The target is a tetratricopeptide repeat protein from Kordiimonas.

Target sequence: MNRMYALIGIGLIGAGFTAAQADPTTYHLSQDRYIASGNAALEEGRLEDALTSFRKAVKKNITARERTVTLNSICAVENILGNAEAAVEACDAAIAADDGYWKAYVNRGNARAALGNHEGAIEDYCRANDISPSQVSGTFEARCNAQS

Starting antibody Fv, with heavy (H:) and light (L:) chains each numbered sequentially: VH: QVQLQQSDAELVKPGASVKISCKASGYAFAYLAMHWAKQKPEQGLEWIGYIVPYFGIIKYNEKFKGKATLTADKSSSTAYMQLNSLTSEDSAVYFCKRGNGLHWGQGTTLTVSS VL: DIQMTQSPASLSVSVGETVTITCRASENIKNYLAWYQQKQGKSPQLLVYAASNLVDGVPSRFSGSGSGTQYSLKINSLQSEDFGSYYCQHRYKSPHTFGGGTRLEIK

Folding the sequences together gives this model.
């Protein structure tokens, strides 16, 4: 097994699911019932139902933080399912909404690697490491600290 | 080097059950979905469902609920599909695959014959 | 369920010709569409993902296009190794249905 893929798989699941579920601002009931139903579906293992709810939520007037986190959750779930093209699309949108959200770079890197774009994956992992070095693997830091 | 190695062809009688295996290597098997598909000879493909081994998450195409049961053994990186109450309509080649479709097993031919 | 209508079901053509295979989805699948080639007795091989992105190593005579509900695979200047079956698949939501296939044969 490629050690990078094993580490990415573990990081992918932790970053995408844990962050979305742990952020209490994503549970604003009056304007984010689709976020709430999507998170409930995730907790029950209903991945496709979660995606349906999250896709509805991001079309609404939700906060910038809610949009970024929700788009990242879509990206993470699509990665788990192996839908790398949908994952890249969602992570691109998350990064466009907040280019300081390091989890979206990890998740896009994973999607890019799954499509065989290893150079693009490394660029994304290195960007995540630049943003939050304490949260990202030391293996990626070594590659990103190379002189050019 | 993602590799998906499936079990050998099966010849079985109607009413029996069969369990097809798919041994995976080269990726994080436990945390990513393994998908299954059915192909009748010289005809179309049908998506059966997926399993995410570590989380025990399973999704079936409704057409295959009750016919197929997906399981996985994380320690051996092997996914399984059991087919029950076999009829001639179950005769097909069955594939395991990654969700993006870049990697497929070689296929397992099932023949249900009286 | 999203139905995928693929046409033609079969096609007899000569080396050097250009062919177009189409898939129509019963609802918008937002370019979550893959194309596969399958040789006799082998597993499918991915040619195109996300409707138009060519997998590395696939010859440039293959191209995917389309959006919404209408998608196409085009093979320019067909080569002898291109004969076989072709399938589309959407991955927009479950079930991830396939088109009925196109058998491409030598005339």
């Amino acid at each position: 097994m490629n050690r990078m893929y094993a580490l990415i798989g573990i990081g992918l699941i932790g970053a995408g699911f844990t962050a979305a579920q742990a952020d209490p601002t994503t549970y604003h009931l009056s304007q984010d019932r689709y976020i709430a139903s999507g998170n409930a579906a995730l907790e029950e293992g209903r991945l496709e139902d979660a995606l349906t709810s999250f896709r509805k939520a991001v079309k609404k007037n939700i906060t910038a933080r809610e949009r970024t986190v929700t788009l990242n959750s879509i990206c993470a779930v699509e990665n788990i399912l192996g839908n790398a093209e949908a994952a890249v699309e969602a992570c691109d949108a998350a990064i466009a909404a907040d280019d300081g959200y390091w989890k979206a770079y990890v998740n896009r890197g994973n999607a890019r690697a799954a499509l065989g774009n290893h150079e693009g994956a490394i660029e994304d992992y290195c960007r995540a490491n630049d943003i939050s070095p304490s949260q990202v693997s030391g293996t990626f830091e070594a590659r990103c600290n190379a002189q050019s | 080097q993602v590799q998906l190695q499936q079990s050998d062809a099966e010849l079985v009688k109607p009413g029996a059950s069969v369990k097809i295996s798919c041994k995976a290597s080269g990726y994080a098997f436990a945390y990513l979905a393994m998908h299954w598909a059915k192909q009748k000879p010289e005809q179309g493909l049908e998506w059966i469902g997926y399993i995410v081994p570590y989380f025990g998450i399973i999704k079936y195409n409704e057409k295959f609920k009750g016919k197929a049961t997906l399981t996985a053994d994380k320690s051996s990186s092997t996914a399984y599909m059991q087919l029950n109450s076999l009829t001639s309509e179950d005769s097909a080649v069955y594939f395991c695959k990654r969700g993006n479709g870049l990697h497929w097993g070689q296929g397992t031919t099932l023949t249900v014959s009286s | 369920d999203i139905q995928m209508t693929q046409s033609p079901a079969s096609l007899s053509v000569s080396v050097g010709e250009t062919v177009t295979i189409t898939c129509r989805a019963s609802e918008n699948i937002k370019n979550y569409l893959a194309w596969y080639q399958q040789k006799q007795g082998k597993s499918p091989q991915l040619l195109v993902y996300a409707a138009s992105n060519l997998v590395d190593g696939v010859p440039s005579r293959f191209s995917g296009s389309g959006s919404g509900t209408q998608y196409s695979l085009k093979i320019n200047s067909l080569q002898s190794e291109d004969f076989g079956s072709y399938y589309c698949q959407h991955r927009y939501k479950s079930p991830h249905t396939f088109g009925g296939g196109t058998r491409l044969e030598i005339k």

Every structure and effect described here comes from computational prediction, and none has been measured.

The first design makes the change H:I57S, and computed binding goes up. In CDR-H2, the isoleucine rested against G45 and L47 (unprefixed residues are the target's). Serine keeps the L47 contact and hydrogen bonds to the backbone of G45, which suggests that this loop suits a small polar partner. The pose also shifts, taking L:K30 away from the like-charged K59 and into a salt bridge with E89. This design becomes the incumbent, the best so far and the base for further changes.

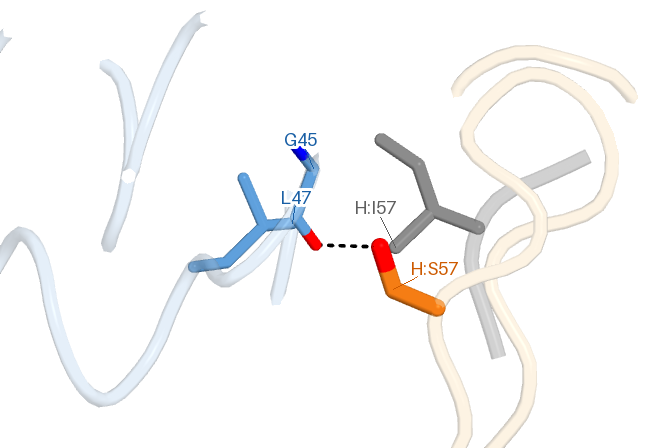
H:I57S beside G45 and L47, with the old side chain gray, the new one orange and target residues blue. Only one of the repeated predictions is pictured each time, with dashes for its possible hydrogen bonds; a bond that most other predictions lack is treated as absent in the text.

With H:L32E+H:H35F+L:Y32M+L:Y49M, computed binding holds about level. H:E32 gives up leucine's contact with F17, and H:F35 cannot make histidine's hydrogen bond to the L81 backbone. L:M32 trades E85, A86 and E89 for N83, while L:M49 only grazes L115. In the shifted pose, L:A50 and L:N53 pick up E85, perhaps offsetting those losses. The incumbent stays.

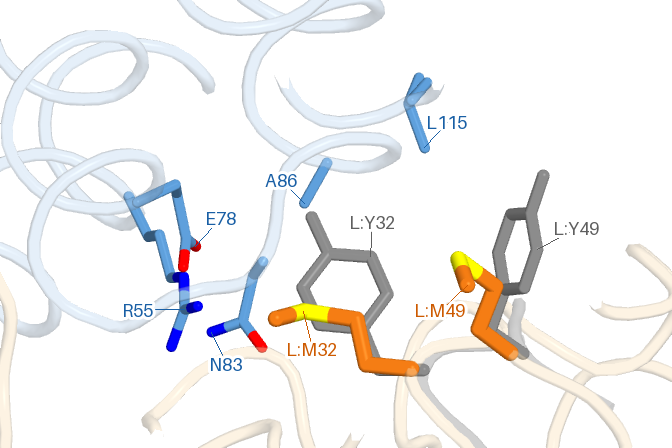
L:Y32M+L:Y49M near N83, A86 and L115, with the old binder laid onto the new pose.

H:Y50F+H:L102T+L:R91L sends computed binding sharply down, and the complex cannot be placed reliably. In the incumbent, the H:Y50 hydroxyl bonds to E48 and L:R91 forms a salt bridge with E85; neither replacement can do the same. H:L102 was only loosely engaged. Removing partners from both glutamates is a plausible cause, though the changes are not separated.

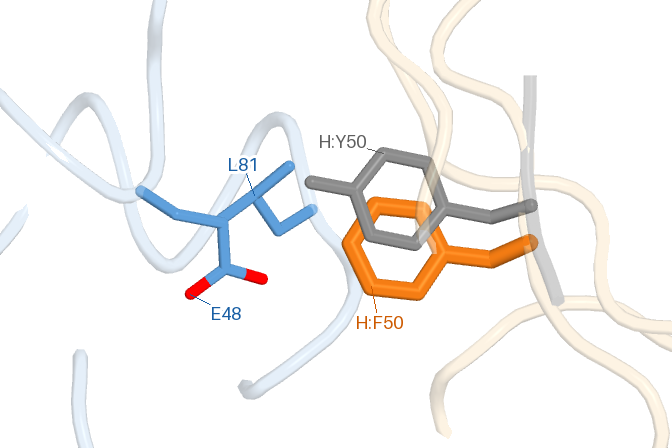
H:Y50F with E48 and L81, laid onto the incumbent's pose.

Next comes H:Y54F+H:S57A+H:N100Y+L:R91F, and computed binding falls a long way. The antibody adopts a different pose, with H:F54 against R33, Y34 and S37. Gone are the H:S57 bond to G45, the H:N100 bonds to the G82 and A114 backbones, and the L:R91 salt bridge. The bulky aromatics at H:100 and L:91 find only glancing contacts in return.

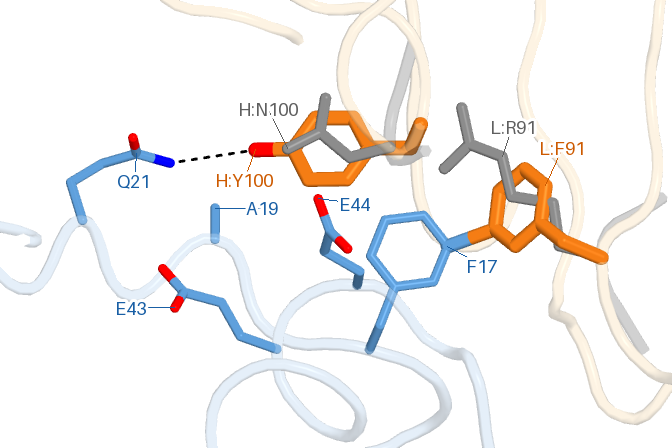
H:N100Y+L:R91F near Q21, E43 and E44, with the old binder laid onto the new pose.

For H:A33F+H:Y54F+L:Y32W+L:Y49Q, computed binding drops steeply, leaving no dependable pose. H:A33 in CDR-H1 lies against L81 and bonds backbone to backbone with I80, a close approach that may leave no room for a ring. The light-chain changes also remove the tyrosines serving E85, A86, E89 and L115, whereas H:Y54 had little contact to lose.

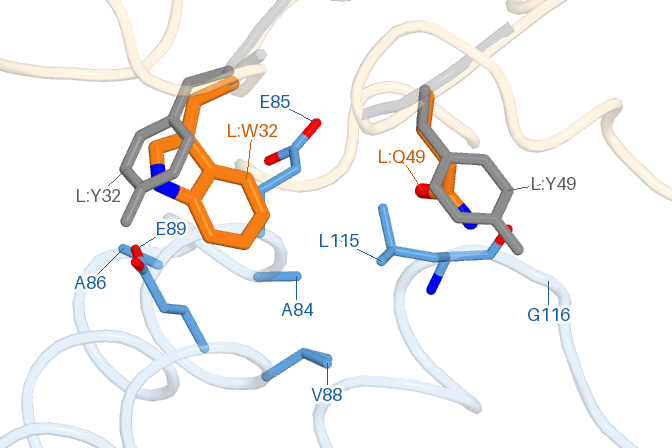
L:Y32W+L:Y49Q with E85, A86, E89 and L115, laid onto the incumbent's pose.

The changes H:A28P+H:L102I+L:R91H+L:H96T take computed binding up. Proline reaches L12 and I13, which alanine did not. In CDR-H3, H:I102 settles against L115 and G116 and forms a backbone hydrogen bond with A114, where leucine merely brushed the surface. L:H91 only skims E85, and L:T96 loses a faint contact with N83. The arginine's salt bridge thus proves dispensable here, possibly because H:N100 now bonds to E85. All four changes enter the incumbent, with no way to divide the credit.

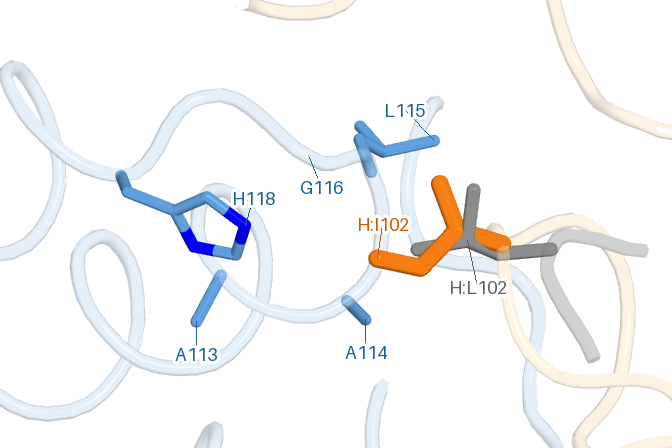
H:L102I beside A114, L115 and G116.

Under H:L32Y+H:I58T+L:S94K, computed binding is essentially unchanged. Tyrosine extends the leucine's I80 contact to N79, L:K94 adds a hydrogen bond to N83, and H:58 stays clear of the target. Extra contacts need not add up to a better design, and these changes are not kept.

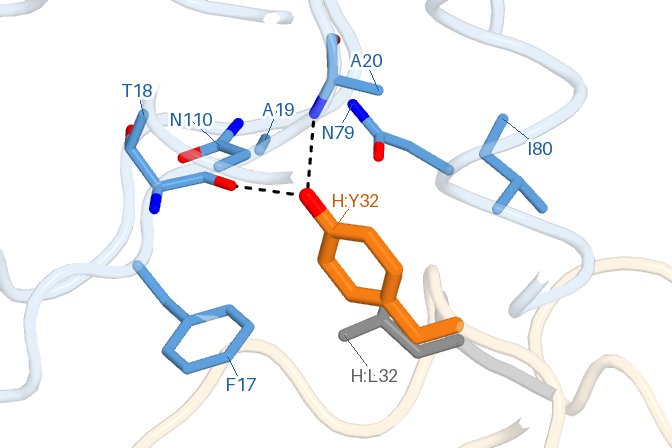
H:L32Y next to N79 and I80.

H:G26Q+H:P28V+H:Y31S+L:Y49E brings computed binding far down, with no trustworthy placement. The framework residue L:Y49 lay against E85 and L115 and bonded to N117, so a glutamate there would probably be repelled by E85. The other changes rework CDR-H1, where H:P28 met L12 and I13, H:Y31 touched lightly and H:G26 made no lasting contact. They may contribute too.

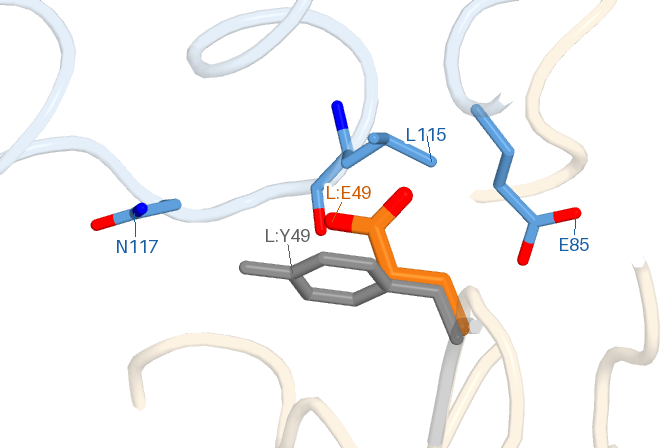
L:Y49E with E85, L115 and N117, laid onto the incumbent's pose.

On making H:F55D+H:K59H+L:A50H, computed binding plunges and the pose becomes uncertain. H:F55 covered L7, G45 and L47, a nonpolar patch ill suited to aspartate. H:K59 formed a salt bridge with E48, which a shorter, mostly neutral histidine is unlikely to preserve. L:A50, whose backbone bonded to E85, also gains bulk. Any of these could be responsible.

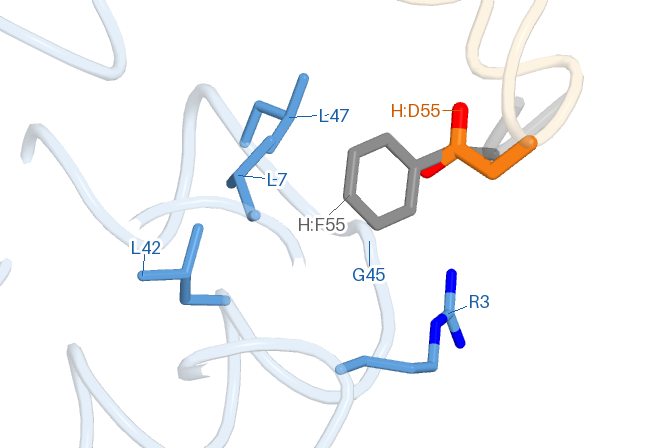
H:F55D with L7, G45 and L47, laid onto the incumbent's pose.

With H:L32Y+H:Y54K+H:I58T, computed binding rises. H:Y32 again spans N79 and I80, neither H:K54 nor H:T58 holds a contact, and H:F55 gains E44. The changes at H:32 and H:58 appeared earlier alongside L:S94K without benefit, so the difference points to adding H:Y54K or omitting L:S94K. Lysine might complement the acidic surface around E43 and E44 from a distance, but its contacts offer no explanation. This is the new incumbent.

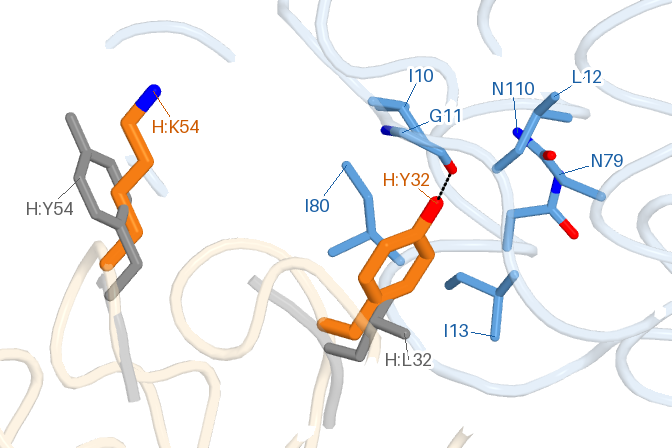
H:L32Y+H:Y54K with L12, N79 and I80.

H:K59S+H:N100S+H:I102K+L:Y32I pushes computed binding well down, and no convincing complex emerges. Serine cannot keep the H:K59 salt bridge to E48, and isoleucine cannot supply the L:Y32 hydrogen bond to E89. H:N100 and H:I102 bonded to G82 and A114 through their backbones. Such bonds can survive substitution in principle, but they depend on a loop shape that new side chains may disturb.

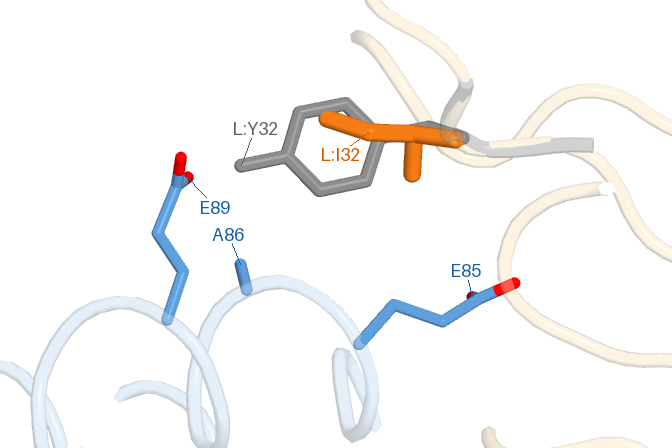
L:Y32I with E85, A86 and E89, laid onto the incumbent's pose.

After H:Y31R+H:G99K+H:I102W, computed binding is much lower. There are new contacts: H:R31 reaches Q21, and H:K99 leans on G82 and bonds to N83. However, the pose shifts, H:W102 keeps G116 but loses the backbone bond to A114, and H:N100 exchanges its G82 bond for one to A114. The added bulk may prevent CDR-H3 from seating as closely as before.

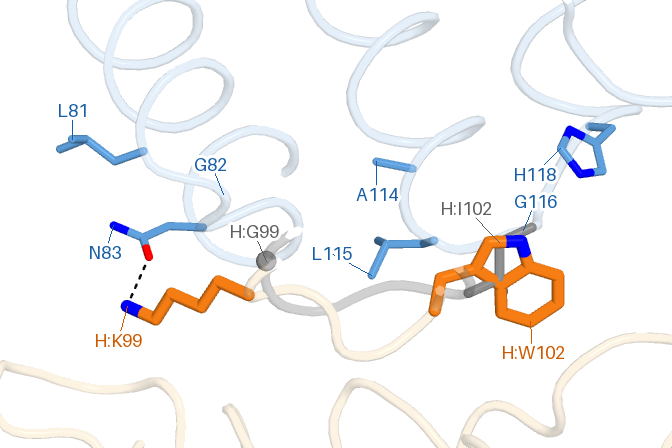
H:I102W+H:G99K beside G82, N83, A114 and G116.

The single change L:H91F drives computed binding down heavily. Histidine in CDR-L3 sat against E85, whereas phenylalanine finds no stable partner. The pose moves, and L:D56 loses its hold on G116, N117 and E119. Here the loss belongs to one position, and it suggests that E85 needs a polar neighbor. That fits arginine and histidine being accepted at L:91, while every design with leucine or phenylalanine there fares badly.

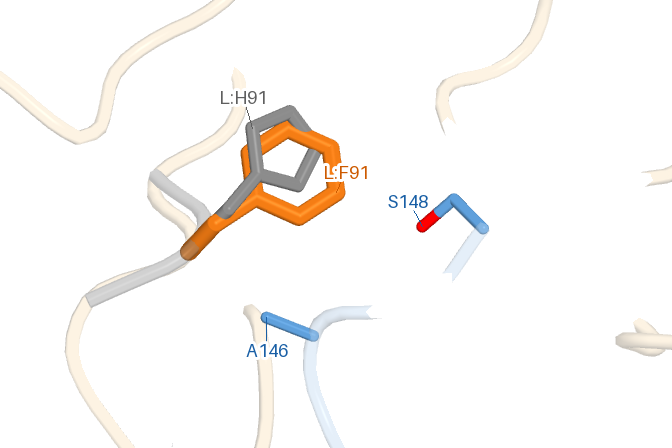
L:H91F with A146 and S148, the old binder laid onto the new pose.

H:Y32F leaves computed binding about where it was. Phenylalanine keeps N79 and I80 and adds L12, while H:Y31 picks up I13. The hydroxyl therefore seems unimportant at this position, and the incumbent retains its tyrosine.

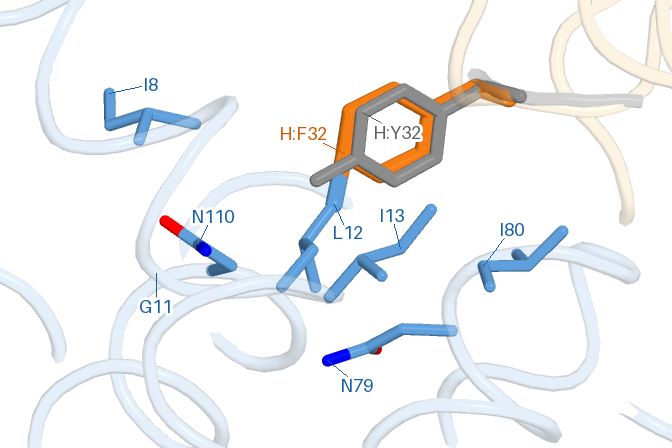
H:Y32F beside L12, N79 and I80.

With H:F55L+H:G99Y+L:D56Y, computed binding sinks markedly and the antibody has no well-defined position. Leucine offers less flat surface than H:F55 presented to E44 and G45, and tyrosine may crowd G82 where H:G99 needed almost no room. L:D56 lay along G116 and N117 and bonded to the backbones of G116, H118 and E119, an arrangement that a large aromatic would probably disrupt.

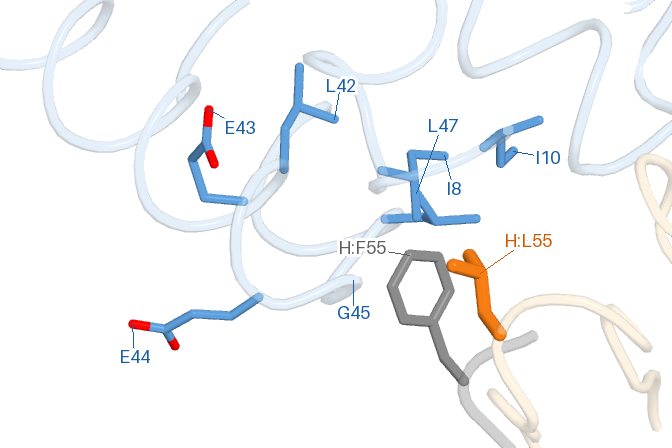
H:F55L with E44, G45 and L47.

H:Y27F+H:A33E+L:Y32Q takes computed binding far down, again without a reliable pose. H:Y27 had no lasting contact, but glutamate at H:33 would bring charge and bulk against I80 and L81. Glutamine at L:32 can hydrogen bond, yet lacks the ring that covered E85 and A86. Methionine was tolerated there in an earlier design, so losing the tyrosine may not be the whole explanation.

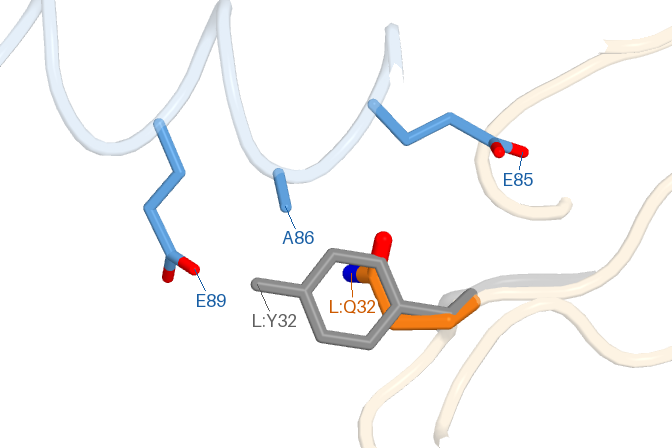
L:Y32Q with E85, A86 and E89, laid onto the incumbent's pose.

The best design overall is the incumbent carrying H:A28P+H:L32Y+H:Y54K+H:I57S+H:I58T+H:L102I+L:R91H+L:H96T. Its computed binding is far above that of the start, and its interface is predicted with confidence.

Final sequence: VH: QVQLQQSDAELVKPGASVKISCKASGYPFAYYAMHWAKQKPEQGLEWIGYIVPKFGSTKYNEKFKGKATLTADKSSSTAYMQLNSLTSEDSAVYFCKRGNGIHWGQGTTLTVSS VL: DIQMTQSPASLSVSVGETVTITCRASENIKNYLAWYQQKQGKSPQLLVYAASNLVDGVPSRFSGSGSGTQYSLKINSLQSEDFGSYYCQHHYKSPTTFGGGTRLEIK

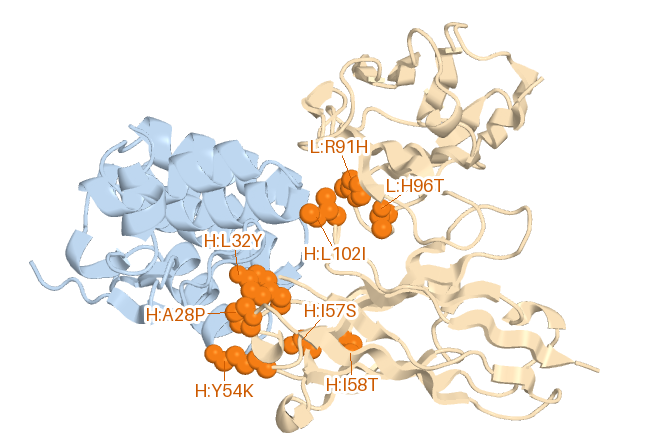
The whole final complex, with the target pale blue, the binder pale orange and side chains that differ from the start as orange spheres.

The predictions favor a binder that bonds to this target's exposed backbone and gives its glutamates polar partners. The clearest evidence comes from single changes: a small hydrogen-bonding residue at H:57 for G45, a polar residue at L:91 beside E85, and either tyrosine or phenylalanine at H:32 over N79 and I80.

The remaining preferences are inferred from combined changes. They favor small residues at H:33 and H:99, letting the heavy chain approach I80 to G82, and asparagine at H:100 and isoleucine at H:102 for the backbone bonds to G82 and A114. E48 is served by H:Y50 and the positive H:K59, and the E44 and G45 surface by the ring of H:F55. On the light chain, L:Y32 and L:Y49 cover E85, E89 and L115, although methionines were tolerated in one design, and L:D56 holds the backbone from G116 to E119.

The predictions argue against purely hydrophobic residues at L:91, negative charge near E85 or at H:33 and H:55, bulky additions to CDR-H3, and removing several polar partners at once.